# Reading the interface between a minibinder and peptide deformylase

The binder covers a broad surface of peptide deformylase, the enzyme that removes the formyl group from newly made proteins. That surface takes in an exposed strand edge, the start of a helix and several neighbouring loops. In the 82-residue starting design, the second strand pairs with that edge while the third helix lies against the loops.

Target sequence: MAIRTICKYPDPVLRQKAKKIPLVDKSIRILVEDMIETMKDNCGCGLAAPQVGVSLRCIVIGMPEEEPYAIINPEFVKRVGEREIEEACLSVPELAGSVKRSESVIVKGLDKNGKPIRVKGRELLSQALEHEIDHLNGVLFIDRVESPEKLRKRKKMKEEEETTETSTSASPDK

Starting binder: DPDSLSEEDRPEGEVPDREEYINENGFRVITFRGYRMRRMMERLRREYRRRYGPHDSMRDMREFYDMMRRREPEEFEELRRQ

A model of the two together, with the target as the first chain:
Amino acid sequence: MAIRTICKYPDPVLRQKAKKIPLVDKSIRILVEDMIETMKDNCGCGLAAPQVGVSLRCIVIGMPEEEPYAIINPEFVKRVGEREIEEACLSVPELAGSVKRSESVIVKGLDKNGKPIRVKGRELLSQALEHEIDHLNGVLFIDRVESPEKLRKRKKMKEEEETTETSTSASPDK
Amino acid sequence: DPDSLSEEDRPEGEVPDREEYINENGFRVITFRGYRMRRMMERLRREYRRRYGPHDSMRDMREFYDMMRRREPEEFEELRRQ
């Protein structure tokens, strides 16, 4: 398995329409393994092959506490409802924004063994599926932010550290 | 019907968050309802906002989840309890 480099906006590969995978062979299974490890290393809930420089219709999904999996040649069967939610993307690391997404979806495709799969998602999974399939069509979440005030700079998570206030540092207390 | 979403009206406490099976047409079906995950994420989001302010995204929450699980396991388990 290998960690792959995440392509960052405005890399042209992120704007291509990814190509259908005609056969799930060993090379695709290796890609899936690398994408899953890359997603884990970056604390992601999903990753699309264009984000690792491969313009093929392959996504991987990793819900917290669940085993990750791939969907090859994913297509929507059904989308129901609408909600506005906050998104960020490994390929657009400095930005976050509010986008409209479906409340629930059904996606069809192939698993890593080339077998038919259906994925019925709500909540985080529904959002992740729409986000990752957009990548296969050259669409970034920033394209779906409807107005400038709904797009913002992403604040990095801060760890709680003893250095936040001066005299509150733990070690010397004096 | 494998393409139905009607399970959404079932009581949350009586169904698993995730199911996987092979249906009568030979398709592998994964259903993720997310009820337990949603409740846990709501608790985690409150803690995130207490620490870092009111703006969070799916990626922010995933990073926080992983950080808490690794570095604050006792508090993480408290947030996971019902």
């Amino acid at each position: 398995m290998a960690i792959r480099t995440i392509c960052k906006y405005p890399d042209p590969v992120l704007r291509q329409k990814a190509k259908k995978i005609p056969l799930v062979d060993k090379s695709i299974r290796i890609l899936v393994e690398d994408m899953i490890e890359t997603m884990k290393d970056n604390c992601g809930c999903g990753l699309a092959a264009p984000q690792v420089g491969v313009s093929l219709r392959c996504i991987v999904i990793g819900m917290p506490e669940e085993e990750p999996y791939a969907i090859i040649n994913p297509e929507f069967v059904k989308r129901v409802g609408e909600r506005e939610i906050e998104e960020a993307c490994l390929s657009v690391p400095e930005l976050a924004g509010s986008v409209k997404r479906s409340e629930s979806v059904i996606v069809k495709g192939l698993d890593k063994n080339g077998k038919p799969i259906r994925v019925k998602g709500r909540e985080l999974l529904s959002q992740a599926l729409e986000h990752e399939i957009d990548h296969l069509n050259g669409v970034l979440f920033i394209d779906r932010v409807e107005s400038p005030e709904k797009l913002r700079k992403r604040k990095k998570m801060k760890e709680e550290e003893e250095t936040t206030e001066t005299s509150t540092s733990a070690s010397p207390d004096k | 019907d494998p393409d139905s979403l009607s399970e959404e009206d079932r009581p949350e406490g009586e169904v698993p968050d995730r199911e996987e099976y092979i249906n009568e047409n030979g398709f592998r079906v994964i259903t993720f309802r997310g009820y337990r995950m949603r409740r846990m994420m709501e608790r985690l989001r409150r803690e995130y906002r207490r620490r870092y302010g009111p703006h969070d995204s799916m990626r922010d929450m995933r990073e926080f989840y992983d950080m808490m699980r690794r570095r604050e396991p006792e508090e993480f388990e408290e947030l996971r309890r019902q």

All structures and binding outcomes here are computed predictions, with no experiment behind them. Each candidate makes one or two swaps in the binder and is compared with the parent, the best design up to that point.

## The helices and the paired strand

Q: Does R59V make this design a weaker binder of the target?

A: No, predicted binding is about the same, and the parent stays. In the binder's third helix, Arg59 hydrogen-bonds to the backbone of target Cys89 and rests on Leu90, but it also sits near the positive charge of target Arg154. Valine makes no lasting contact. The pose shifts, and contacts with target Met157, Arg152 and Leu124 disappear. Relief from charge repulsion may offset these losses.

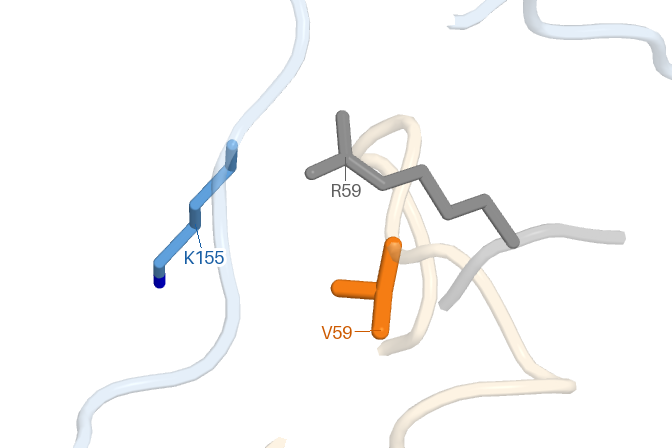
R59V near target Lys155, with the old binder overlaid on the new pose, the old side chain gray, the new one orange and the target residue blue. Throughout, dashed lines are the polar contacts of just the one model drawn; the discussion ignores those that don't recur across predictions.

Q: If F32R+Y48F were adopted, would it be worth keeping for binding purposes?

A: No, predicted binding declines sharply. Binder Phe32, on the second strand, lies against target Met63 and Leu125 and shares backbone hydrogen bonds with Lys120 and Arg122. Binder Tyr48, in the second helix, only grazes target Met157. The candidate has no reliable pose to inspect. Forcing a charge into a hydrophobic patch is a plausible cause, though the swaps are not tested separately.

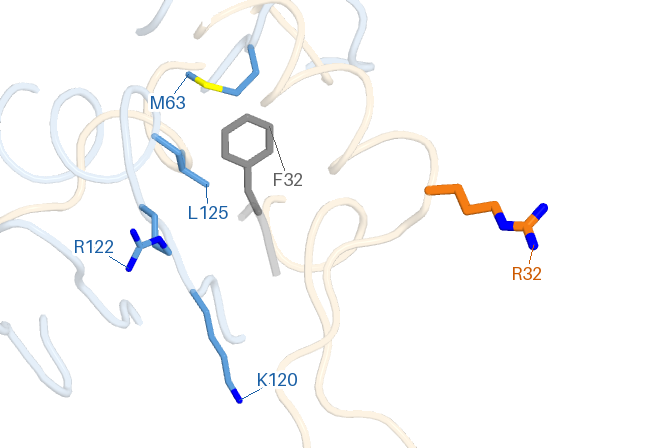
F32R overlaid on the parent's pose, with target Met63, Lys120, Arg122 and Leu125.

Q: Is the Y52Q+D60Q variant a weaker or stronger partner for the target?

A: Weaker, the prediction suggests. In the parent, second-helix Tyr52 leans on target Met157, and third-helix Asp60 forms a salt bridge with target Arg154. Glutamine supplies neither an aromatic ring nor a negative charge. Either loss could matter, but the candidate's placement is too uncertain to tell.

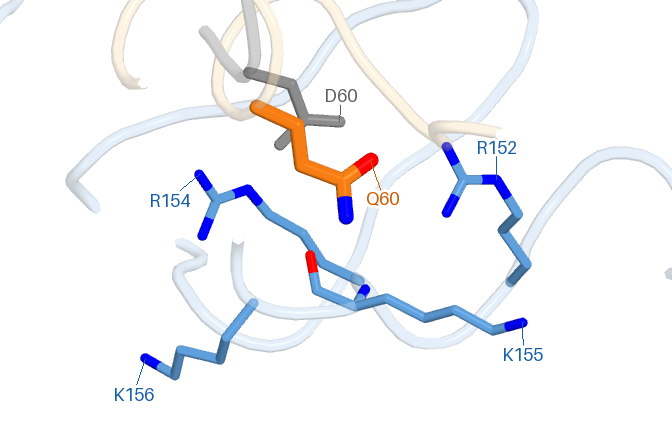
D60Q placed on the parent's pose, near target Arg152, Arg154, Lys155 and Lys156.

Q: Is binding to the target preserved, improved, or reduced following R28A+R80P?

A: Greatly reduced, by prediction. Binder Arg28 pairs its backbone with target Pro116 and Arg118, touches Ile117 and forms a salt bridge with Asp111. Binder Arg80, in the fourth helix, bridges to target Glu65. The swaps remove both positive charges, and proline may also distort the helix. No dependable pose emerges to separate these effects.

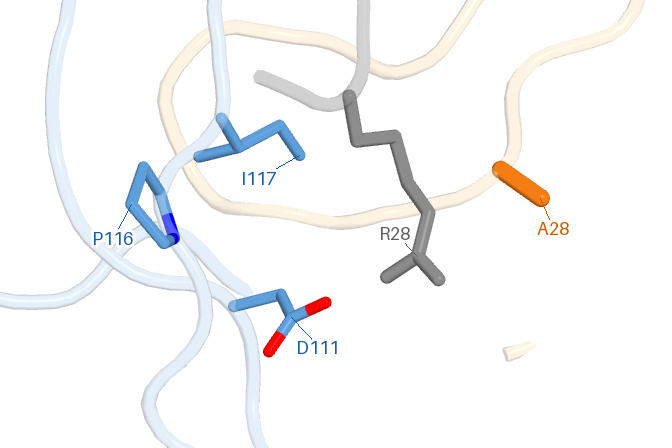
R28A superimposed on the parent's pose, beside target Asp111, Pro116 and Ile117.

Q: Does R33D+Y48F weaken the binder's hold on the target?

A: Yes, the modelled hold is weaker. Binder Arg33, in the loop after the second strand, only brushes target Arg122 and Glu123, and binder Tyr48 is similarly marginal at target Met157. Such faint contacts do not explain the decline, and the candidate's pose is unresolved.

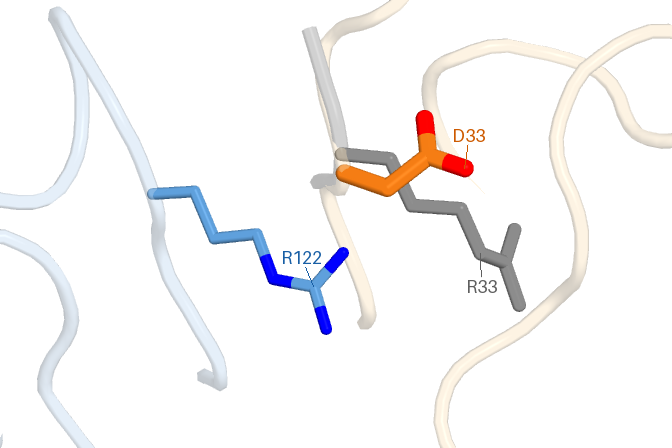
R33D beside target Arg122.

Q: Would V29L+D56S be worth keeping for the sake of binding?

A: No, computed binding falls steeply, so the starting design remains the parent. Its Val29 lies in the paired strand against target Arg118 and Lys120, while its loop residue Asp56 skims target Glu86 and Arg152. Valine generally suits a strand better than leucine does, but with two swaps and no trustworthy pose, that explanation is tentative.

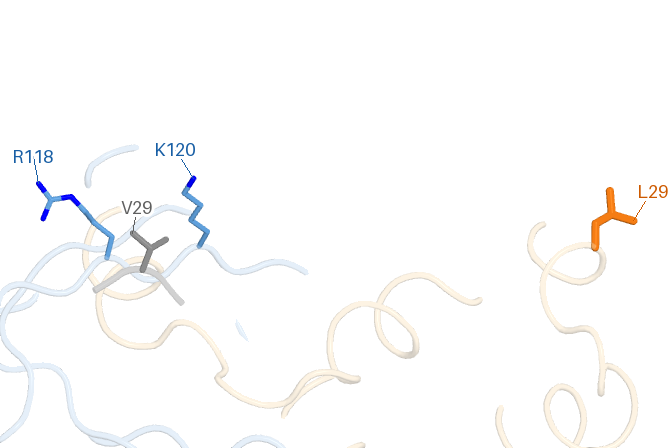
V29L overlaid on the parent's pose, with target Arg118 and Lys120.

## Around the strand edge and the neighbouring loops

Q: Is the E8L+F27Q variant a weaker or stronger partner for the target?

A: Stronger, it appears from the prediction, and it becomes the parent. Binder Glu8, in the first helix, has no stable partner, whereas Leu8 settles against target Lys120, Gly121 and Arg122 and makes a backbone hydrogen bond to Arg122. On the binder's second strand, Phe27 rests on target Pro116 and Arg118. Gln27 keeps the proline contact and hydrogen-bonds to the arginine.

Elsewhere, binder Glu7 gains a salt bridge with target Lys120, and hydrogen bonds form to target Lys78 and Glu67, although some packing is lost, including that on target Arg152 and Leu124. Both a better-seated first helix and a polar partner for target Arg118 could contribute.

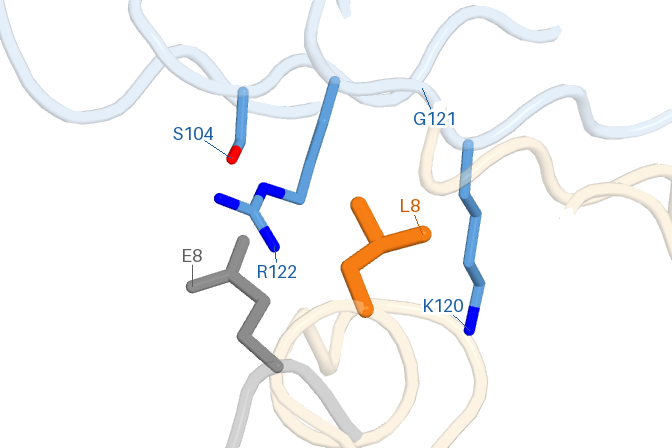
E8L among target Ser104, Lys120, Gly121 and Arg122.

Q: Is binding preserved, improved, or reduced following D66Q?

A: Preserved in the prediction, and the parent is retained. Aspartate and glutamine at this third-helix position both lie against target Cys43, suggesting that the contact needs no charge. Gains elsewhere, at target Arg122, Met157 and Glu65, come with the loss of binder Leu8's backbone hydrogen bond.

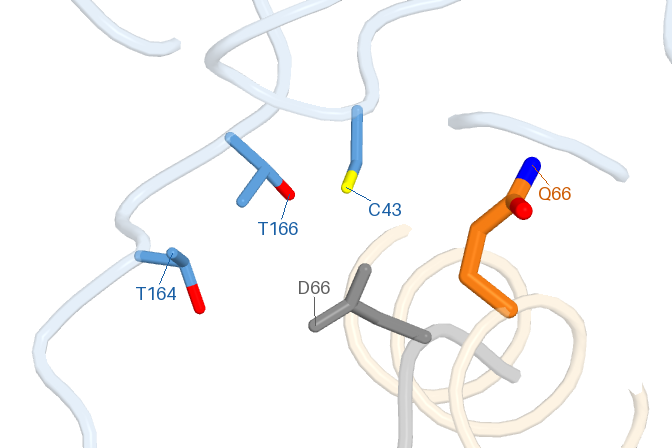
D66Q with target Cys43, Thr164 and Thr166.

Q: Does R18Y+R70S make this design a weaker binder?

A: No, expected binding is essentially unchanged, and neither swap is carried forward. Binder Arg18, on the first strand, touches target Glu66 and Tyr69 and hydrogen-bonds to the backbone of Glu67. Tyrosine keeps only the Glu66 contact. In the binder's third helix, Ser70 loses the hydrogen bond that Arg70 makes to the backbone of target Asp41. These contacts may be dispensable, or offset by new packing of binder Glu7 on target Lys120.

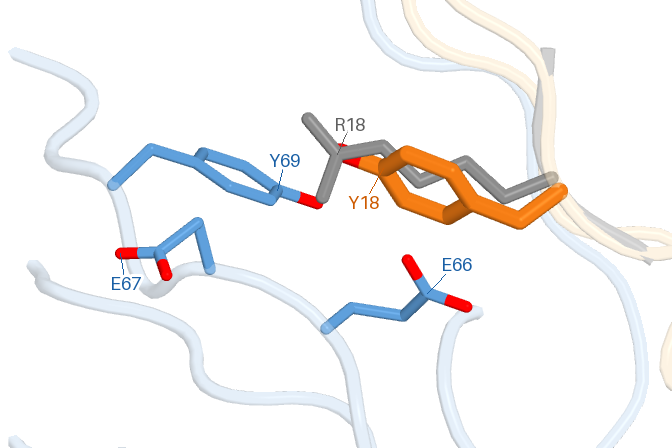
R18Y next to target Glu66, Glu67 and Tyr69.

Q: If L8A were adopted, would it be worth keeping for binding purposes?

A: No, predicted binding declines with it. Alanine loses the leucine's hold on target Lys120, Gly121 and Arg122, and neighbouring binder Glu7 loses its salt bridge. New contacts from the binder's third helix do not make up the difference. This single swap shows that Leu8 matters to the parent, probably because it is long enough to reach the target and steady the first helix.

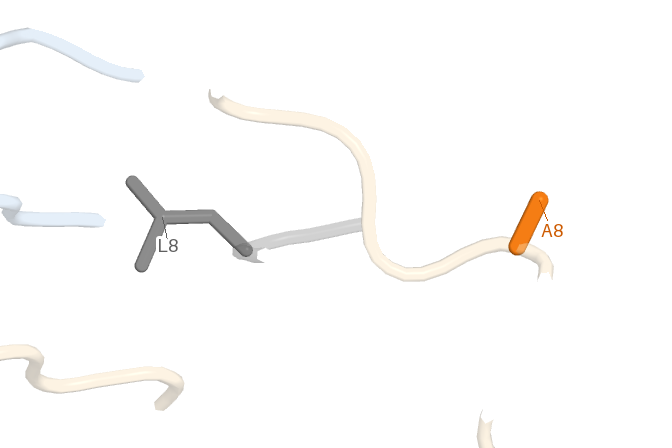
L8A with the old binder overlaid on the new pose and no target residue near enough to draw.

Q: Is the R59Q variant a weaker or stronger partner for the target?

A: Stronger, as modelled, and it becomes the parent. Before the swap, binder Arg59 touches target Ala88 and hydrogen-bonds to the backbone of Pro93, but also presses against the like-charged target Arg154. Gln59 keeps only the Arg154 contact, while binder Tyr35, Met58 and Phe64 gain packing on target Arg122, Leu124 and Met157, respectively. Glutamine plausibly removes the repulsion while still reaching the target, which the shorter valine does not do in the starting design.

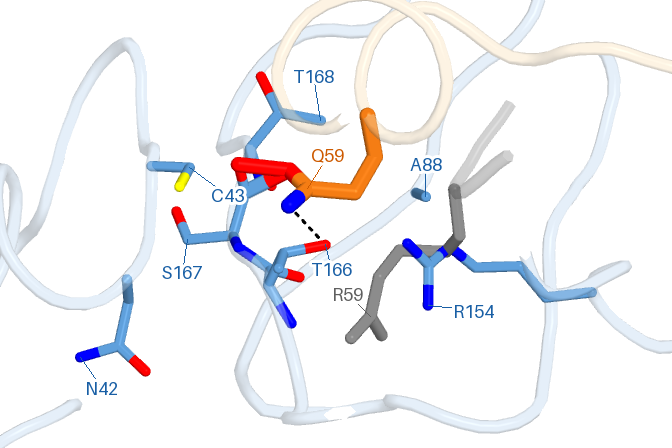
R59Q with the old binder overlaid on the new pose, near target residues including Asn42, Cys43, Ala88 and Arg154.

## The binder's strands and third helix

Q: Is binding to the target preserved, improved, or reduced following I30R+F32Y?

A: Reduced, according to the prediction. Binder Arg30 keeps the isoleucine's contacts with target Tyr69 and Ile117, adding Val119 and a salt bridge with Glu66. Binder Tyr32 lies on target Met63 and Leu125 just as phenylalanine does, and the backbone pairing survives. These local contacts do not explain the decline. Polar groups may be costly in this hydrophobic patch, or losses elsewhere may count: binder Pro2 lets go of target Arg118, and binder Arg18 of target Glu67 and Tyr69.

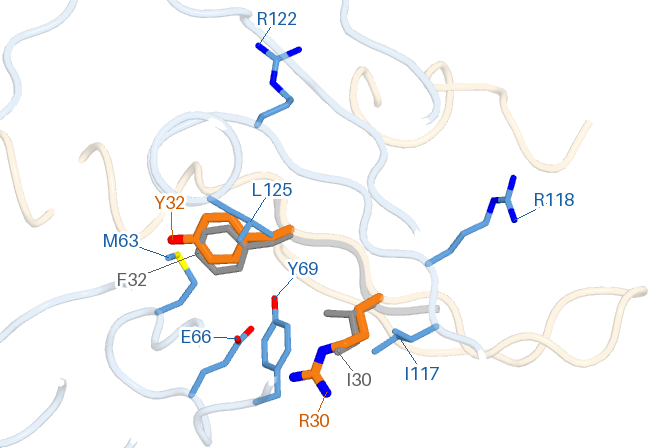
I30R+F32Y among target residues including Met63, Glu66, Tyr69, Ile117 and Leu125.

Q: Does Q27E+D56A make this design a weaker binder of the target?

A: No, it is predicted to be a stronger one, and both swaps pass into the parent. Binder Glu27 replaces the glutamine's hydrogen bond to target Arg118 with a salt bridge and also rests on target Pro116. Binder Ala56, like the aspartate, hardly reaches target Glu86 and Arg152. Other contacts rearrange, with both gains and losses. The new charge pair is the likelier explanation, although neither swap is tried alone.

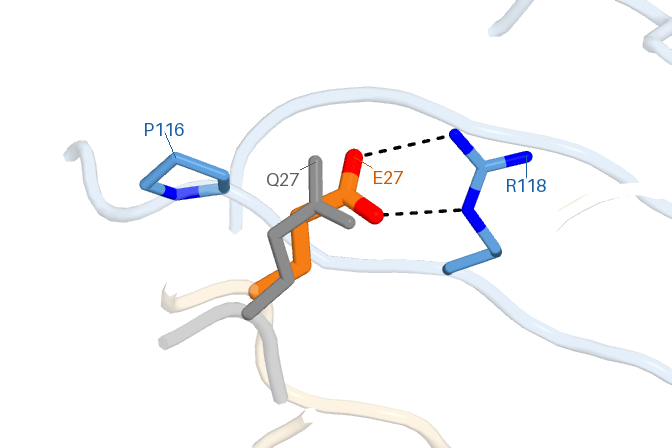
Q27E beside target Pro116 and Arg118.

Q: Would R18D+Q59T be worth keeping for binding purposes?

A: No, computed binding declines. Binder Arg18 forms a salt bridge with target Glu66, whereas Asp18 puts one negative charge beside another. In this parent, Gln59 hydrogen-bonds to the backbone of target Asn42 and Cys43 and touches Arg154, but threonine holds no contact. Nearby binder His55 and Ser57 lose packing too. Repulsion, shorter reach or both may be responsible.

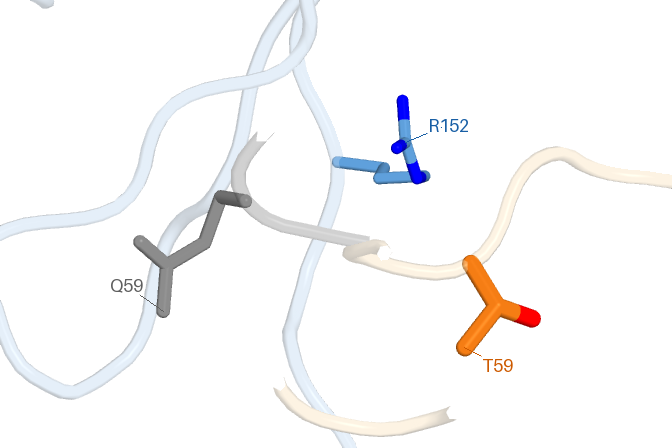
Q59T near target Arg152, with the old binder superimposed on the new pose.

Q: Is the R62M variant a weaker or stronger partner for the target?

A: Stronger, the prediction indicates, and it takes over as the parent. In the binder's third helix, Arg62 lies across target Cys43, Gly44, Cys45 and Pro64, hydrogen-bonding to the backbone of Gly44 and Gly62. Methionine retains only the Cys45 and Pro64 contacts, while binder Arg80 gains packing on target Glu65. A flexible nonpolar side chain may suit this uncharged spot because burying arginine costs more than its hydrogen bonds repay.

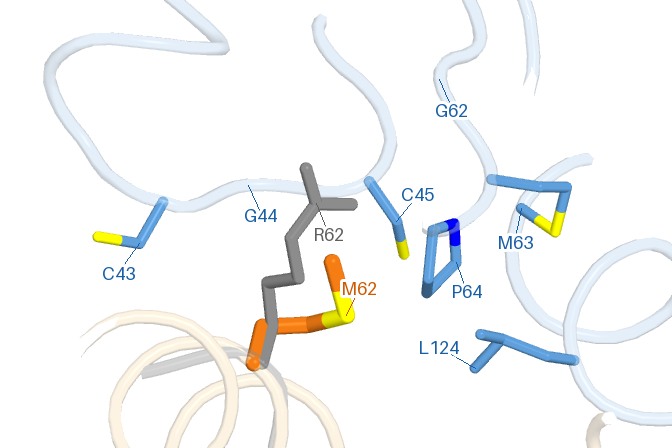
R62M among target residues including Cys43, Gly44, Cys45, Gly62 and Pro64.

Q: Is binding preserved, improved, or reduced following F32D+Q59Y?

A: Sharply reduced in the prediction, so the parent stands. Aspartate replaces the binder's ring on target Met63 and Leu125 with a short, charged group. Bulky tyrosine may not fit where binder Gln59 meets target Asn42, Cys43, Leu90 and Arg154. The candidate cannot be placed reliably, and either swap could be at fault.

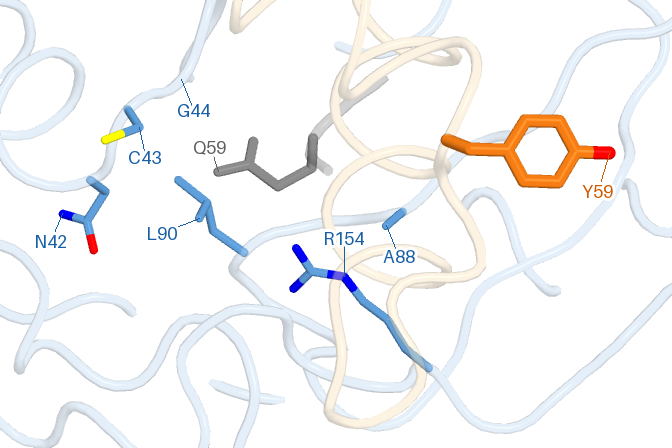
Q59Y overlaid on the parent's pose, with target Asn42, Cys43, Gly44, Ala88, Leu90 and Arg154.

## The whole interface

The best design is the R62M candidate, which differs from the start by E8L+F27E+D56A+R59Q+R62M. Its predicted binding is far better than the start's, and its interface is modelled with confidence.

Final binder: DPDSLSELDRPEGEVPDREEYINENGERVITFRGYRMRRMMERLRREYRRRYGPHASMQDMMEFYDMMRRREPEEFEELRRQ

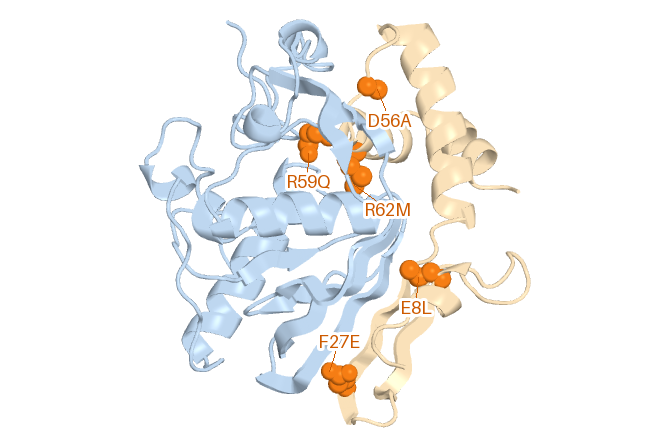
The whole final complex, with the target pale blue, the binder pale orange and side chains that differ from the start shown as orange spheres.

The predictions favor a binder whose Arg28, Ile30 and Phe32 pair with the target's strand from Pro116 to Arg122, with the phenylalanine covering target Met63 and Leu125. Beside that strand, they favor leucine at binder position 8 and, less certainly, an acid at 27 facing target Arg118. In the binder's third helix, they prefer a neutral polar side chain with glutamine's reach at 59 and methionine over arginine at 62, with Asp60 and Glu63 meeting target Arg154.

They argue against shortening binder Leu8 to alanine. On the weaker evidence of paired swaps, they also discourage a charge at binder position 30 or 32, an acid at 18 beside target Glu66, leucine at 29, and removal of the salt bridges made by binder Arg28, Asp60 and Arg80.